Researcher: The target is an Asn/Gln amidotransferase domain-containing protein from a marine sediment metagenome.

Target sequence: MWSILGVPAKRIAELSKMVVAGDVSATAATTITSMMVSALDKTPQQIAEEHNLIQKSDVGELEAIVEQVLAENPKAVEDVTSGGKKSKKARGFLLGQVMQKTKGQANPKVVSEILDKKLG

Starting minibinder: GSSAKRRALKILVELIIAYIVSADNEDAIDDAEDAVREILAEVDDEDIRELLEEVIEKAKRKREEFKKLKA

The two are predicted to dock like this:
Amino acid sequence: MWSILGVPAKRIAELSKMVVAGDVSATAATTITSMMVSALDKTPQQIAEEHNLIQKSDVGELEAIVEQVLAENPKAVEDVTSGGKKSKKARGFLLGQVMQKTKGQANPKVVSEILDKKLG
Amino acid sequence: GSSAKRRALKILVELIIAYIVSADNEDAIDDAEDAVREILAEVDDEDIRELLEEVIEKAKRKREEFKKLKA
Repeated sequence: MWSILGVPAKRIAELSKMVVAGDVSATAATTITSMMVSALDKTPQQIAEEHNLIQKSDVGELEAIVEQVLAENPKAVEDVTSGGKKSKKARGFLLGQVMQKTKGQANPKVVSEILDKKLG
Repeated sequence: GSSAKRRALKILVELIIAYIVSADNEDAIDDAEDAVREILAEVDDEDIRELLEEVIEKAKRKREEFKKLKA
């Protein structure tokens, strides 16, 4: 009874677009897919919200985390801003530190944009 | 990151393929094709785009089968 055919194709499209946009993680998308089969009256957005599966993209909160990482790593900041041989590696290190502090939940593209804005 | 995202998208595309294969009317095929085109509008990954184009062709072939049955 609970076959994939019970899920409207439009809802599969909605979930796919949420994955593309980074609104949900790949793991969350798998969870939402399973829930859609059993909750045919709910959209992927509703399921994601009800189960706290929306990735946090609050720029202000993320900017605060980036600021903390920069303050904790002054040598890496100096390496990036000097533009020397270590600049690329130091930038990658700072990105990694931010991703670690967000427990992998932040969008790496947004983090990179914030880093570029603050260091460039 | 991008590897996991690609895997998730491939799984979702496989669900639409199953929808098309199991469809029993043209409206269901139209719904499936519309869904694929909505995803295509958002996807930049060339491998995923190629897969989505193949699914559209599958939908077109399935629709032609229904048209032959009506003739």

Modeller: All structures and effects on binding here are computed, reflecting how a structure prediction model judges the interface rather than any measurement.

Researcher: In the binder's first helix, Y19 rests against target L5 and A9. What does Y19F do?

Modeller: Predicted binding is weaker. F19 keeps target A9 but trades L5 for I4 and P8. Removing the hydroxyl may let the ring settle less favorably, so the starting design remains the incumbent.

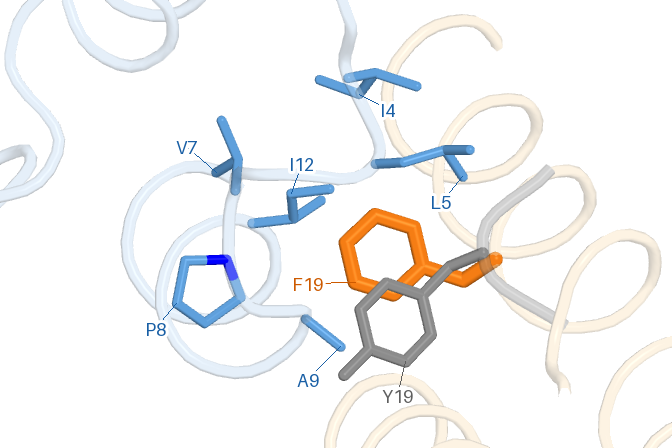
Binder Y19F, with the old side chain gray, the new one orange, and target I4, L5, V7, P8, A9 and I12 blue. These views use one predicted model apiece and draw its polar contacts as dashes; the text counts only contacts that most of the models share.

Researcher: Binder E38, in the second helix, touches target A13 and forms a salt bridge with K17. What about E38K?

Modeller: That design is far less likely to bind, by the model, and is dropped. It cannot be placed reliably on the target, plausibly because charge reversal turns attraction to K17 into repulsion.

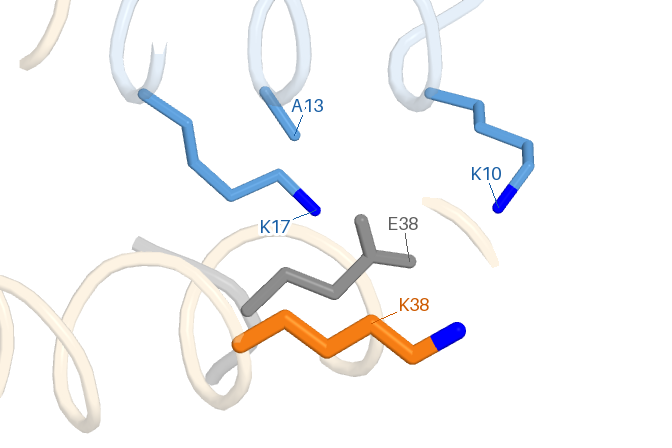
E38K laid onto the earlier design's pose, near target K10, A13 and K17.

Researcher: Back in the first helix, L15 contacts target I4. How does L15V fare?

Modeller: It is predicted to bind more tightly and becomes the incumbent. V15 meets both I4 and I12 on the target. Binder Y19 gains contact with I12 and hydrogen bonds to the target backbone at I4 and V7, while binder S22 loses its hold on L5. A side chain that branches nearer the backbone may let the helix seat better.

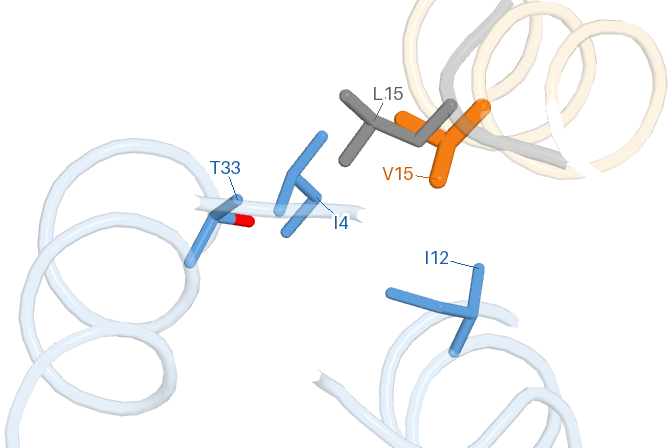
L15V beside target I4, I12 and T33.

Researcher: Now V15I together with E42V. V15 lies against target I4 and I12, and E42, in the second helix, against target K17.

Modeller: The pair is superior by the score, and both carry forward. I15 keeps the same partners, while V42 retains target K17 and adds V20. Extra hydrophobic contact could help at either site, but neither substitution can be credited alone.

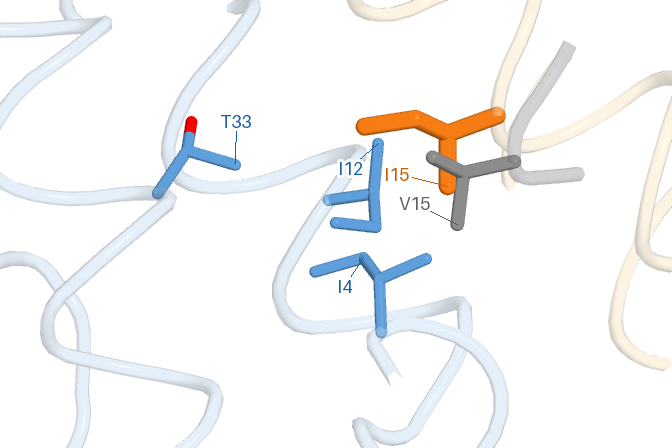
V15I beside target I4, I12 and T33.

Researcher: What about I15V with A35N? I15 contacts target I4 and I12; A35, in the second helix, faces target A9.

Modeller: Predicted binding is much weaker, so the incumbent stays. The model finds no convincing arrangement for the complex. Valine served at 15 earlier, which casts suspicion on the larger, polar asparagine at a snug alanine contact, though this design doesn't isolate it.

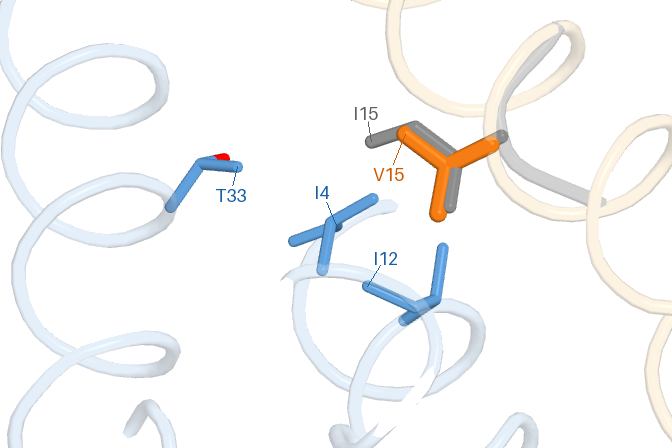
I15V beside target I4, I12 and T33.

Researcher: And A35Y alone, at that same contact with target A9?

Modeller: It is computed to be unfavorable and is discarded. Y35 reaches target A9, K10 and A13, and binder V43 picks up V20. However, binder E38 loses packing against A13 and K17, and Y19 against P8. The bulky ring probably displaces its neighbors.

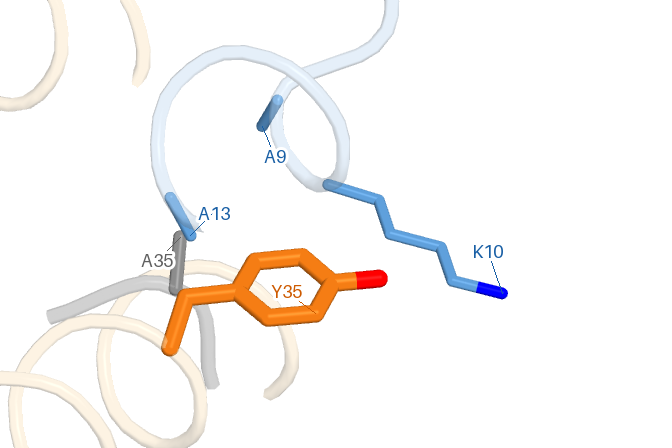
A35Y beside target A9, K10 and A13.

Researcher: A18, in the first helix, only grazes target L5. What happens with A18Y?

Modeller: Predicted binding is stronger, making this the incumbent. Y18 lies against target I4 and L5, although binder Y19 lets go of P8. The ring seems to cover hydrophobic surface beyond alanine's reach.

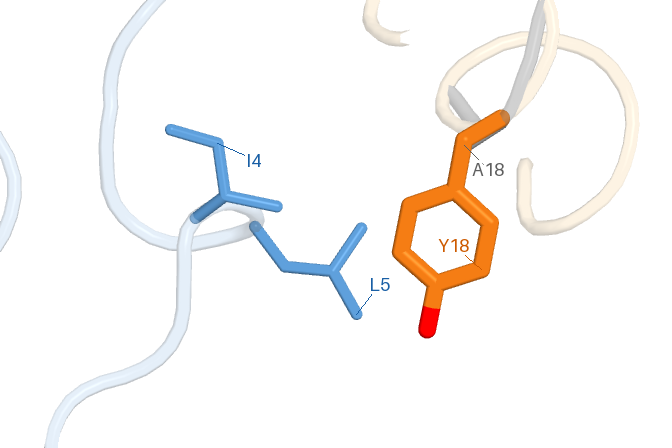
A18Y beside target I4 and L5.

Researcher: D44 sits in a binder loop with no lasting target contact. Does D44K matter?

Modeller: Predicted binding is essentially unchanged, and D44 stays. Lysine finds no stable partner either, so the charge here is probably too remote to matter.

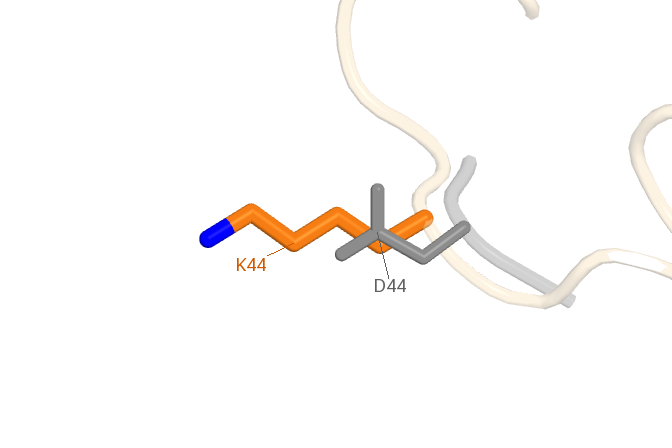
D44K, with no target residue close enough to draw.

Researcher: Binder Y19 hydrogen-bonds to the target backbone at I4 and V7 and touches L5, A9 and I12. What does Y19M do?

Modeller: It is level with the incumbent by the score and isn't adopted. M19 keeps only target A9 and loses the hydrogen bonds. The contacts don't explain why this costs so little when phenylalanine was unfavorable, though that comparison used the starting design.

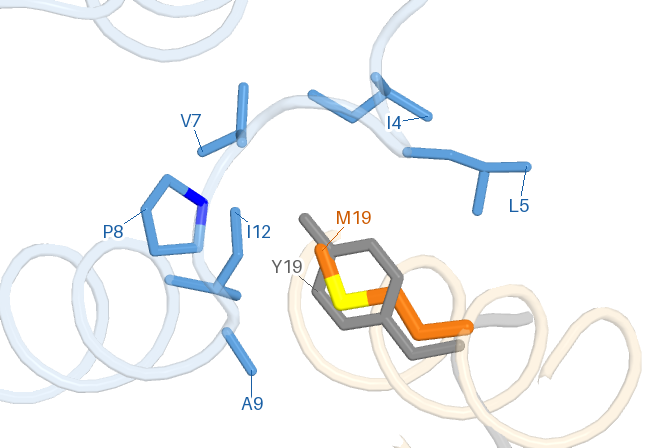
Y19M among target I4, L5, V7, P8, A9 and I12.

Researcher: Early in the first helix, A4 brushes target A26. How about A4G?

Modeller: The design is about as likely to bind, by the model, so alanine remains. Glycine is just as marginal to A26, suggesting the methyl group contributes little.

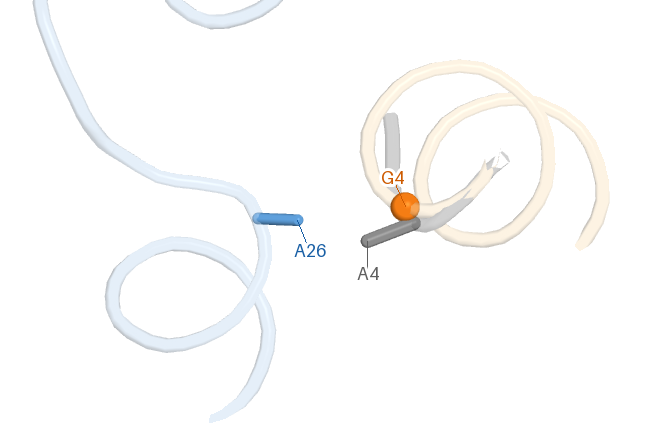
A4G near target A26.

Researcher: Binder V42 sits against target K17 and V20. What about V42W?

Modeller: It is predicted to bind far more weakly, and valine stays. W42 keeps K17 but loses V20, while binder Y19 gains packing against target I4. Tryptophan is probably too large to fit where valine does.

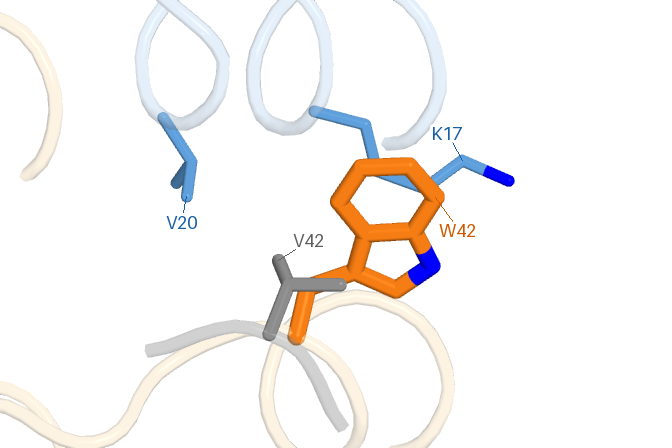
V42W beside target K17 and V20.

Researcher: D31, in the second helix, makes only glancing contact with target A9. What does D31E change?

Modeller: Predicted binding holds about steady, as does the incumbent. The longer acid still only skims A9, apparently finding nothing useful with its extra reach.

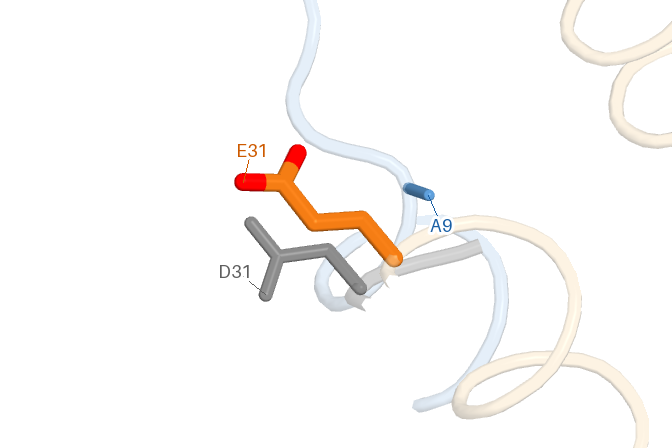
D31E near target A9.

Researcher: Returning to binder A4 and its faint contact with target A26, what about A4Y?

Modeller: It is computed to be neutral and is left out. Even tyrosine hardly meets A26. Together with glycine, this suggests size matters little here.

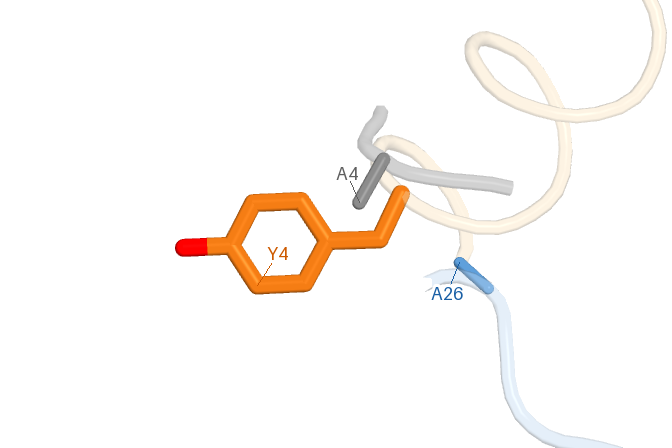
A4Y near target A26.

Researcher: And Y19K, replacing the binder tyrosine that bonds to the backbone of target I4 and V7 and contacts L5, A9 and I12?

Modeller: The two are comparable by the score, so tyrosine is retained. K19 hydrogen-bonds to the target backbone at L5 and V7 and lies along L5 and A9. Lysine can offer a hydrocarbon stem and a donor tip, but methionine's similar result suggests the bonds are dispensable in this background.

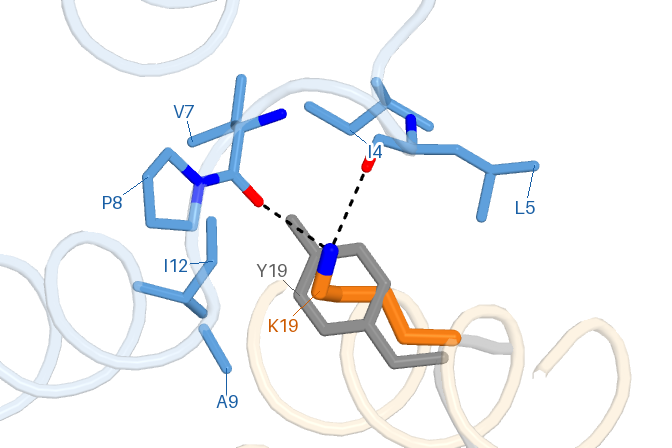
Y19K among target I4, L5, V7, P8, A9 and I12.

Researcher: S22, in the first helix, now scarcely reaches target L5. How does S22V do?

Modeller: Predicted binding is much the same, and serine stays. V22 does settle against L5, but perhaps adds little because binder Y18 and Y19 already cover that leucine.

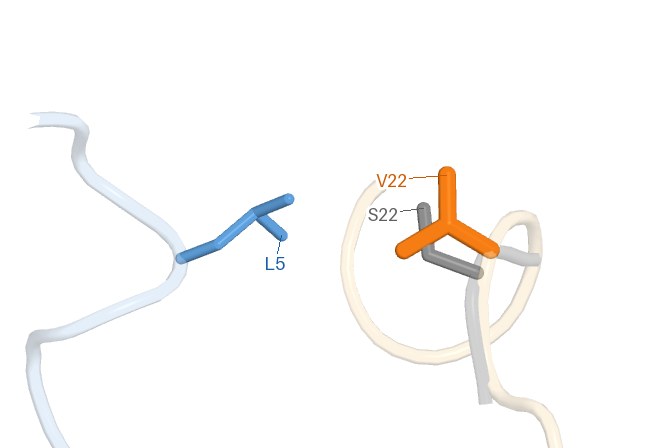
S22V beside target L5.

Researcher: What about D31S, where the binder's aspartate skims target A9?

Modeller: It is predicted to bind about as tightly and isn't kept. Serine stays at the fringe of A9, so neither length nor charge seems important here.

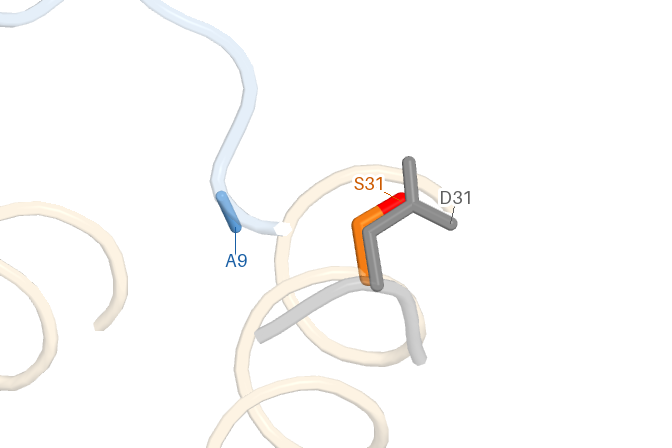
D31S near target A9.

Researcher: Which design is best overall?

Modeller: The one carrying L15I, A18Y and E42V relative to the start. Its predicted binding is much stronger, with a confidently modelled interface.

Final sequence: GSSAKRRALKILVEIIIYYIVSADNEDAIDDAEDAVREILAVVDDEDIRELLEEVIEKAKRKREEFKKLKA

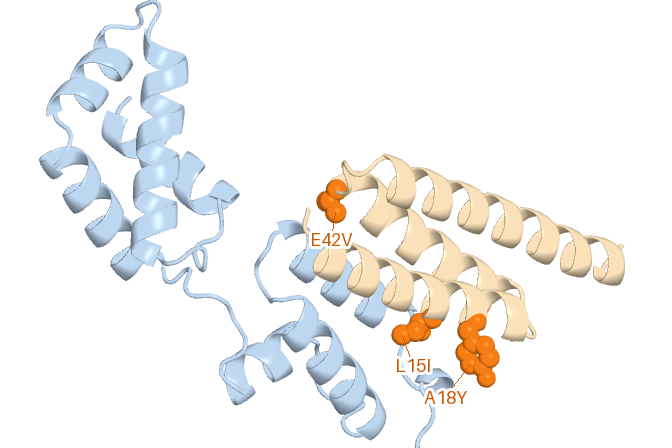
The final complex, with the target pale blue, the binder pale orange and side chains that differ from the start as orange spheres.

Researcher: What does this target want from a binder?

Modeller: The predictions favor hydrophobic coverage by two helices, supported by a salt bridge. In the first helix, they favor a beta-branched residue at 15 against target I4 and I12, and tyrosine at 18 over I4 and L5. Binder K5, A8, L9, L12 and I16 extend the interface across target I12, L15, S16, V19, V20 and A26, with K5 hydrogen-bonding to the V20 backbone, although these positions were not varied. Position 19 accepts tyrosine, methionine or lysine in the improved design, while phenylalanine was unfavorable in the starting one.

In the second helix, they favor small alanine at 35 facing target A9 and glutamate at 38 paired with K17. Binder I39, also unvaried, covers target A13 and S16. Compact valine at 42 fits against K17 and V20, though its benefit appeared only alongside I15. The substitutions tried at binder 4, 22, 31 and 44 make little difference. The predictions argue against a positive charge at 38, bulky aromatics at 35 or 42 and, less certainly, asparagine at 35.